# Binding the exposed strands of a YwpF-like protein

This site on the YwpF-like protein posed a problem of mixed chemistry. Its strands displayed greasy side chains right beside acidic ones, with lysines nearby, so a binder had to cover nonpolar surface while accommodating charges that are costly to remove from water.

Target sequence: MKTFKAVRFQIVDGEQITEYELLDGIIINKENSGTGWLLEILISDIHYEQMKEYYDKQTLLDTRVVITRPSNDPALFDATIKYIERLDEQISVVFECHIYTLRQVYAERLLEQLIDEGLSGDELKTSFNRLMQSKPKLKDEKSNI

The starting design was a helical minibinder of 63 residues: GPTAAELLDFAQNNPKLSKSSVEAFKKMVELSLKKQGRTFGSASEEDDEHAALLFELVLGDEL

This is the structural model for those sequences.
Amino acid sequence: MKTFKAVRFQIVDGEQITEYELLDGIIINKENSGTGWLLEILISDIHYEQMKEYYDKQTLLDTRVVITRPSNDPALFDATIKYIERLDEQISVVFECHIYTLRQVYAERLLEQLIDEGLSGDELKTSFNRLMQSKPKLKDEKSNI
Amino acid sequence: GPTAAELLDFAQNNPKLSKSSVEAFKKMVELSLKKQGRTFGSASEEDDEHAALLFELVLGDEL
């Protein structure tokens, strides 16, 4: 089990990207199924009510984490909050995370677009396979870290 | 419930738990303890609850 420093953290919600200033952060890769990660961040307590709402609703968050060095590309996670500890002027927030690659992100968005265009069955399968090779620009691309 | 210190001692002496997993658990608990100027031995009740949650999340699969 390896531990890494988390140096930047963002939550993506539609077109809105919120970056949280990390006072500290640690991320670990659990040795299960290859997709289980745990993230702990220390952030200002001004974010408590928002994090509490995410925790209470078990909201699935679209997140970006920059690991080790600020110049690294972000890792992409789907995350849920598992615990919030109130400190003096900070909070500790623990997330359970599932990492995905940029290829997987593209594939999911392409599939959503084709379904939204009304494709199904063999037509969907054929179009998906063809477009995964050419990888055209998709509708509604979001800015990320 | 168990204290953060008791959880760390149990984890460090448990042959089912890998050294790297115990170190990961320790580092995650220490993130908030060190920020508050606390150690495992001086943890508050809230620190103990945090440590118990991390114990299950980090080490539970190995037990």

All structures were computed, and each gain or loss in binding was a prediction that no experiment checked.

The binder's second helix lay across target Ile26, Ile28 and Leu42, while its third ran past target Glu85, Tyr83 and Val94 toward the loop bearing target Lys30. Each candidate was built on the current lead, initially the starting design, and compared with it. Residues below belong to the binder unless assigned to the target.

## The strand face and its rim

The substitution p.Leu53Val ranked about the same as the current lead and was not kept. Leucine and valine, on the third helix, both rested against target Tyr83, suggesting that this contact did not need the longer side chain.

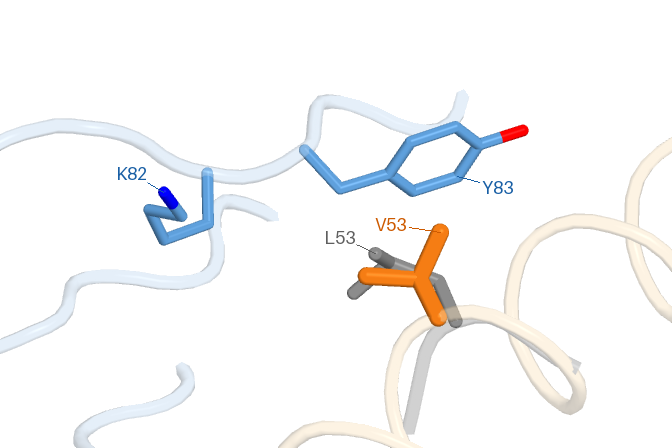
The p.Leu53Val site with target Lys82 and Tyr83, showing the old side chain in gray, the new in orange and target residues in blue. Here and below, any dashes link polar atoms that lie close in one sampled model; the text counts only contacts that most of the models share.

With p.Met28Arg, the design ranked far worse. Met28 had reached from the second helix to target Ile26, Ile28, Leu38 and Glu40, and the arginine variant could not be placed reliably. This largely nonpolar patch probably could not accommodate a charge, despite the nearby glutamate.

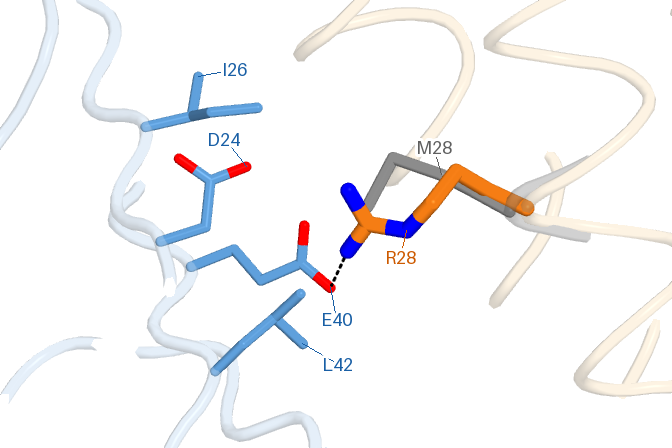
The p.Met28Arg site with target Asp24, Ile26, Glu40 and Leu42, the old binder overlaid on the new pose.

The candidate p.Ser20Pro + p.Leu31Tyr ranked far worse. On the second helix, Ser20 had hydrogen-bonded to the backbone of target Met1, and Leu31 had nestled against target Asp24, Ile26, Glu40 and Leu42. No dependable binding mode emerged. Either proline's lack of a hydroxyl or tyrosine's bulk could have been responsible.

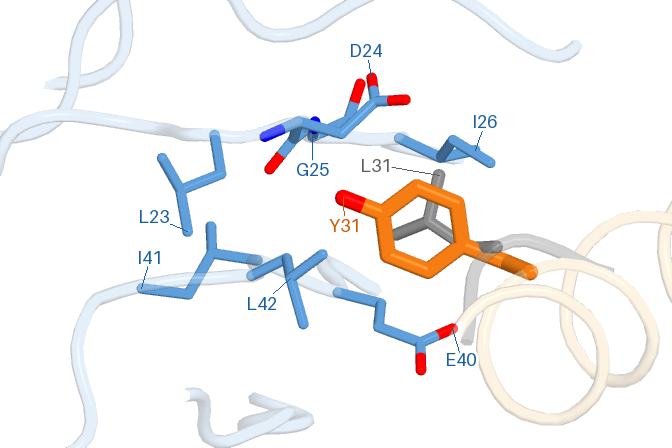
The p.Leu31Tyr site among target Asp24, Ile26, Glu40 and Leu42.

Combining p.Lys35Arg + p.Val58Ile gave a design that ranked worse. Arg35, on the second helix, preserved the packing against target Leu42 and Gln90 and added a hydrogen bond to the latter. Ile58, on the third, still met target Met1 and Ile28 and also reached target Leu38. Losses elsewhere, including the salt bridge from Asp61 to target Lys30, may have outweighed these gains.

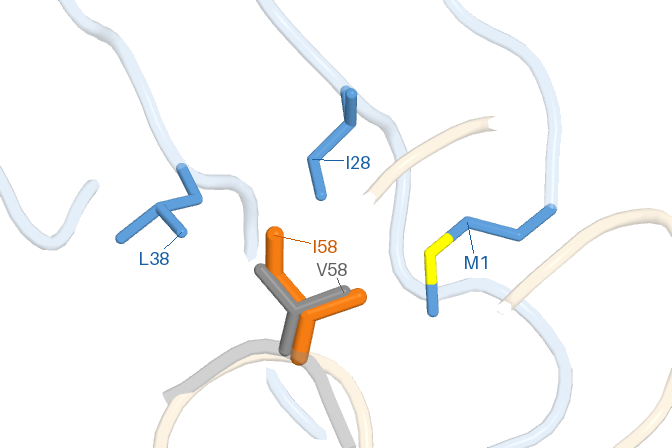
The p.Val58Ile site beside target Met1, Ile28 and Leu38.

## The flanking loops

The pair p.Leu57Phe + p.Asp61Ser ranked far worse. Phe57 retained leucine's backbone hydrogen bond to target Lys30 and its packing against target Leu38 and Lys82. Ser61, further along the third helix, gave up the salt bridge to target Lys30 and only grazed target Ser33. The missing charge pair was a plausible cause, although the larger ring could not be excluded.

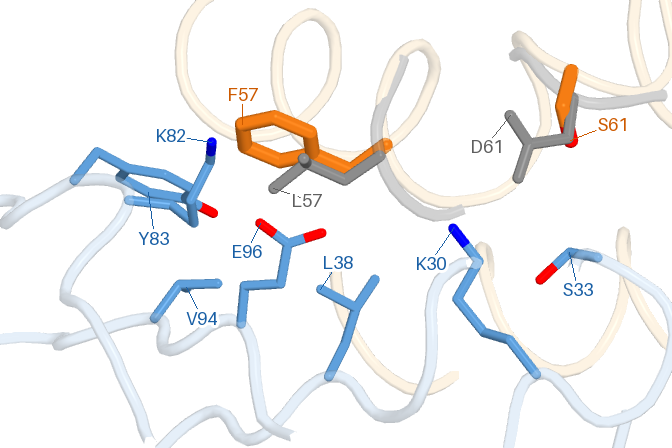
The p.Leu57Phe + p.Asp61Ser sites with target Lys30, Ser33, Leu38 and Lys82.

The candidate p.Ser32Asn + p.Glu49Leu ranked worse. Like serine, Asn32 hydrogen-bonded to target Glu85 and touched target Leu87, and it added a bond to target Ser92. Position 49 remained at the fringe of target Tyr83, while Lys35 lost contact with target Gln90. The extra hydrogen bond may not have repaid the cost of taking an amide out of water, but neither substitution was isolated.

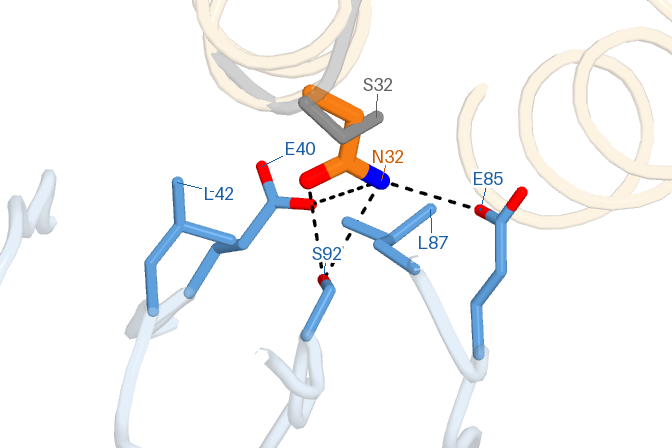
The p.Ser32Asn site near target Glu85, Leu87 and Ser92.

With p.Ser32Ile + p.Leu57Tyr, the binder ranked far worse. Ser32 had engaged target Glu85 and Leu87, and Leu57 had met target Lys30, Leu38 and Lys82. Enlarging both may have crowded the interface, though the new complex was too uncertain to show it.

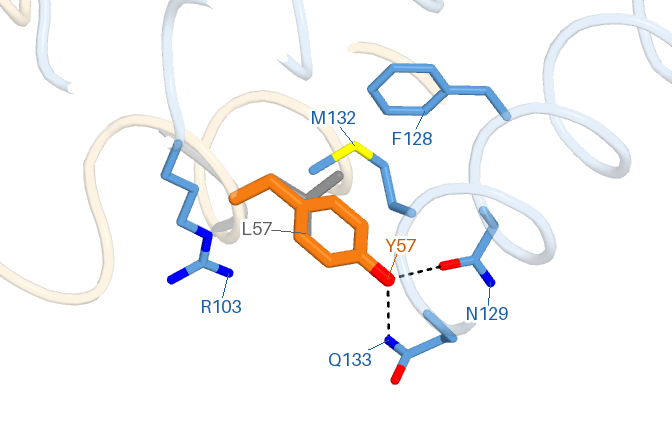
The p.Leu57Tyr site with target Arg103, Phe128 and Met132, the old binder overlaid on the new pose.

The combination p.Ser21Met + p.Asp61Tyr ranked far worse. The small Ser21 had sat against target Met1, and Asp61 had paired with target Lys30. Without a trustworthy pose, added bulk and lost charge both remained possible explanations.

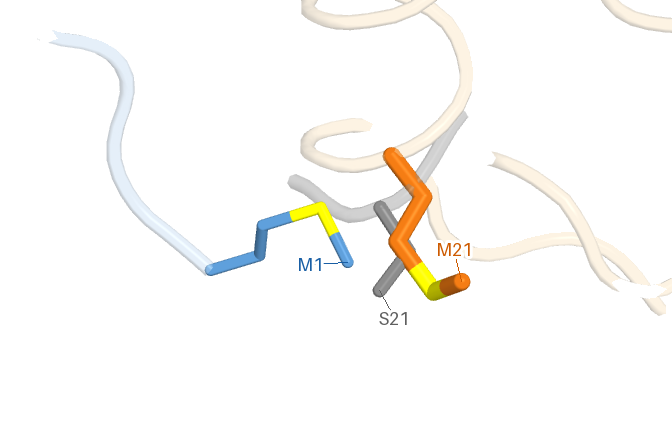
The p.Ser21Met site beside target Met1.

At the same positions, p.Ser21Ile + p.Asp61Gln also ranked far worse, and its placement was likewise unresolved. Glutamine can form hydrogen bonds but cannot replace a salt bridge to target Lys30, and branched isoleucine may have fitted poorly beside target Met1. The starting design remained the current lead.

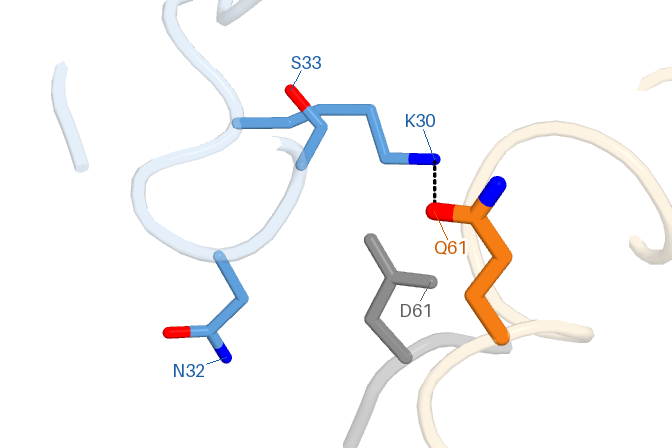
The p.Asp61Gln site near target Lys30, Asn32 and Ser33.

## Around target Glu85, Leu87 and Thr3

The candidate p.Glu46Gln + p.Glu62Leu ranked better and became the current lead. Glu46, on the third helix, had only skimmed target Tyr83, Glu85 and Arg86. Gln46 lay against target Glu85, hydrogen-bonding to it and to the backbone of target Arg86. Position 62 hardly reached target Met1 before or after, and Lys27 lost its hydrogen bond to target Thr3. Removing a negative charge near target Glu85 plausibly eased repulsion, but the gain belonged to the pair.

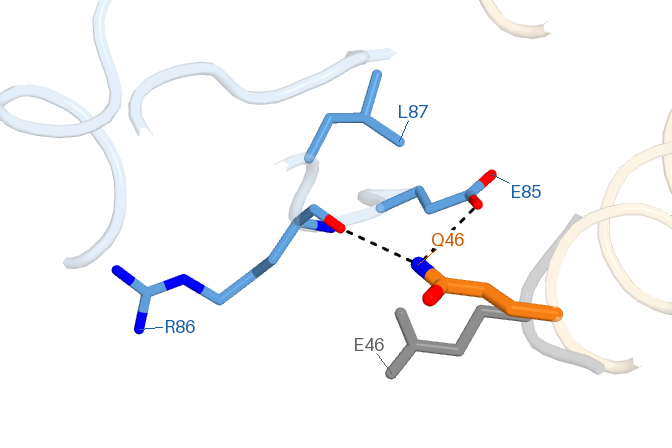
The p.Glu46Gln site with target Glu85, Arg86 and Leu87.

Adding p.Gln36Glu left the ranking essentially unchanged, and it was not carried forward. Both side chains leaned from the second helix onto target Leu87, a contact that apparently depended more on their shared shape than on charge.

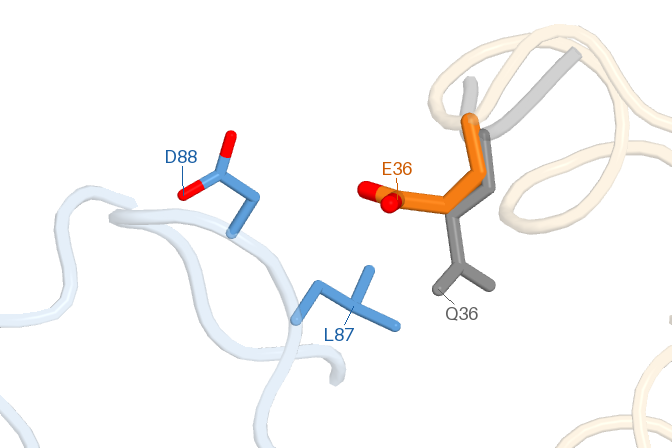
The p.Gln36Glu site beside target Leu87 and Asp88.

The pair p.Lys35Leu + p.Leu53Phe ranked about level with the current lead and was set aside. Leu35 kept the contact with target Leu42 and added target Gln90, Phe53 stayed on target Tyr83, and Lys27 regained its bond to target Thr3. Together, these changes brought no evident benefit.

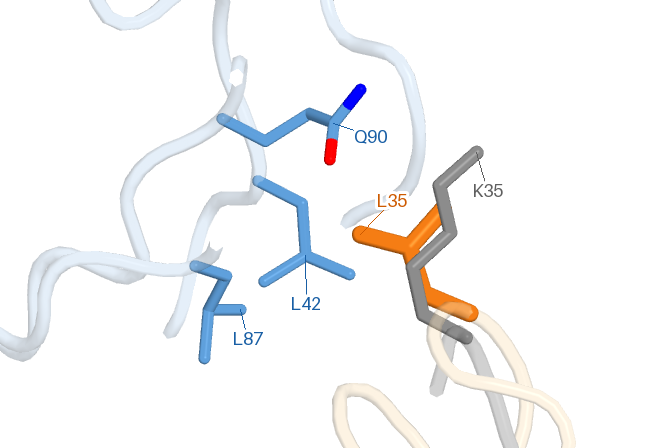
The p.Lys35Leu site near target Leu42, Leu87 and Gln90.

With p.Lys27Glu + p.Asp47Glu, the design ranked worse. In the current lead, Lys27 only brushed target Thr3 and Ile26, whereas Glu27 packed against and hydrogen-bonded to target Thr3. Asp47 had been near the like charge of target Glu85, and Glu47 made no lasting contact. These seemingly favorable changes did not explain the result.

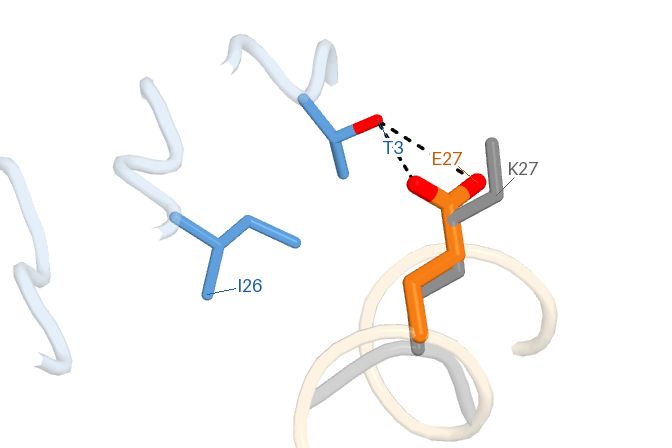
The p.Lys27Glu site with target Thr3 and Ile26.

The single substitution p.Ser32Val ranked better and joined Gln46 and Leu62 in the current lead. By this stage Ser32 had only a glancing contact with target Leu87, and valine packed against that residue. A compact nonpolar side chain probably suited the neighboring leucine better than a hydroxyl did.

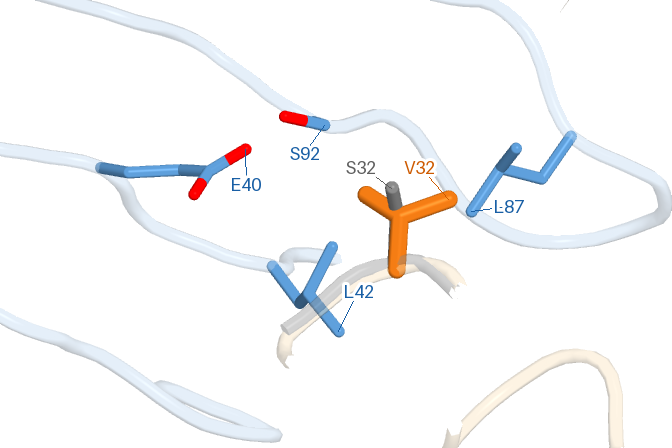
The p.Ser32Val site among target Glu40, Leu42, Leu87 and Ser92.

The candidate p.Gln46Ala ranked about the same, so Gln46 stayed. Alanine gave up the hydrogen bonds to target Glu85 and Arg86 and scarcely reached the former. Those bonds therefore seemed dispensable, and the earlier gain may have come from removing the charge of Glu46, from p.Glu62Leu, or from both.

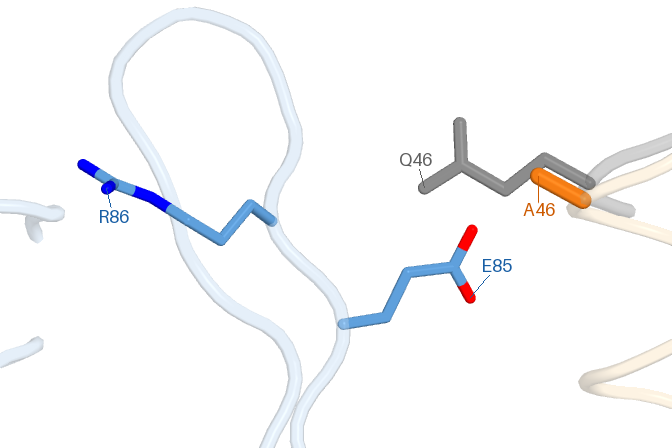
The p.Gln46Ala site beside target Glu85 and Arg86.

## The edges at target Met1, Lys30 and Gln90

The combination p.Ser21Asp + p.Asp61Arg ranked far worse. It put a charge where serine had touched target Met1 and reversed the charge that had paired with target Lys30. Repulsion from that lysine was a reasonable inference, but there was no credible pose in which to check it.

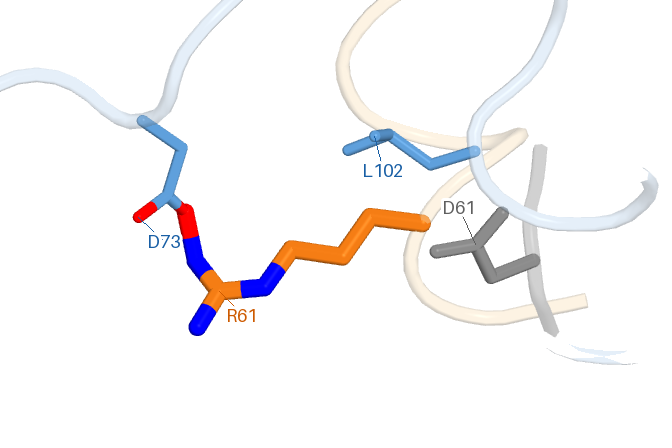
The p.Asp61Arg site with target Asp73 and Leu102, the old binder overlaid on the new pose.

With p.Lys35Thr, the ranking hardly moved, and lysine was retained. Threonine still met target Leu42 but no longer reached target Gln90, suggesting that the latter contact contributed little.

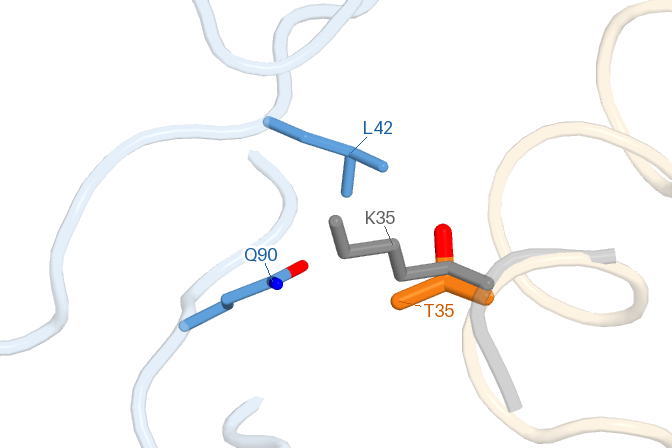
The p.Lys35Thr site near target Leu42 and Gln90.

On its own, p.Lys35Arg ranked roughly even with the current lead and was not adopted. Arginine kept lysine's contacts, reached target Leu23 and hydrogen-bonded to target Gln90. This pointed to Ile58 as the likelier liability in p.Lys35Arg + p.Val58Ile, although that candidate had been built on a different lead.

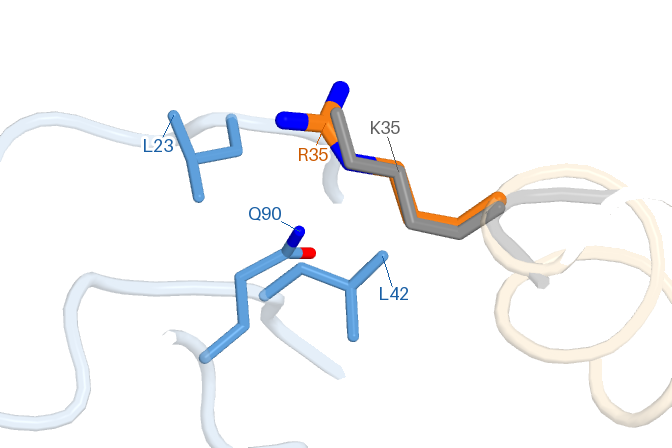
The p.Lys35Arg site with target Leu23, Leu42 and Gln90.

The candidate p.Ser20Trp + p.Val58Asp ranked far worse. Ser20 had bonded to the backbone of target Met1, and Val58 had rested on target Met1 and Leu38. The variant found no convincing position on the target. A bulky ring replacing serine, or a carboxylate facing nonpolar side chains, could each have disrupted the fit.

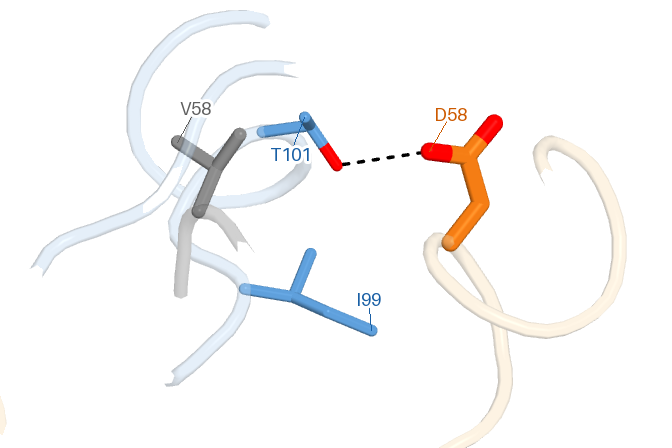
The p.Val58Asp site with target Ile99 and Thr101, the old binder overlaid on the new pose.

## The whole interface

The best design carried p.Ser32Val + p.Glu46Gln + p.Glu62Leu. It ranked far better than the start, and its interface was predicted with confidence.

Final sequence: GPTAAELLDFAQNNPKLSKSSVEAFKKMVELVLKKQGRTFGSASEQDDEHAALLFELVLGDLL

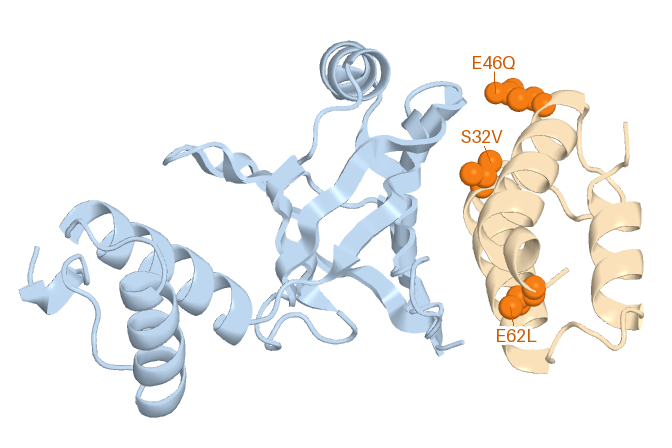
The final complex, with the target in pale blue, the binder in pale orange and side chains differing from the start as orange spheres.

The predictions favored a nonpolar core, with Ala24, Met28, Leu31, Leu54, Leu57 and Val58 covering target Met1, Ile26, Ile28, Leu38, Leu42 and Val94. Extending it with a compact valine at position 32, against target Leu87, gave the only improvement traced to a single substitution. His50 hydrogen-bonded to target Glu40 but, like Ala24 and Leu54, was never varied.

Around that core, the favored pattern was small residues at positions 20 and 21 beside target Met1, aspartate at 61 opposite target Lys30, and a neutral residue at 46 near target Glu85, accompanied by Leu62. These preferences rested largely on paired substitutions: every candidate lacking Asp61 ranked far worse, but each carried another change. Positions 35, 36 and 53 tolerated alternatives that preserved their packing against target Leu42, Leu87 and Tyr83, respectively.

The predictions argued against arginine at position 28 and, less directly, against an acid or extra bulk at 58, aromatic rings at 31 and 57, and the combination of Glu27 with Glu47. Added hydrogen bonds alone were a poor guide to predicted binding, which appeared to depend more on close nonpolar fit and compatible charges at the rim.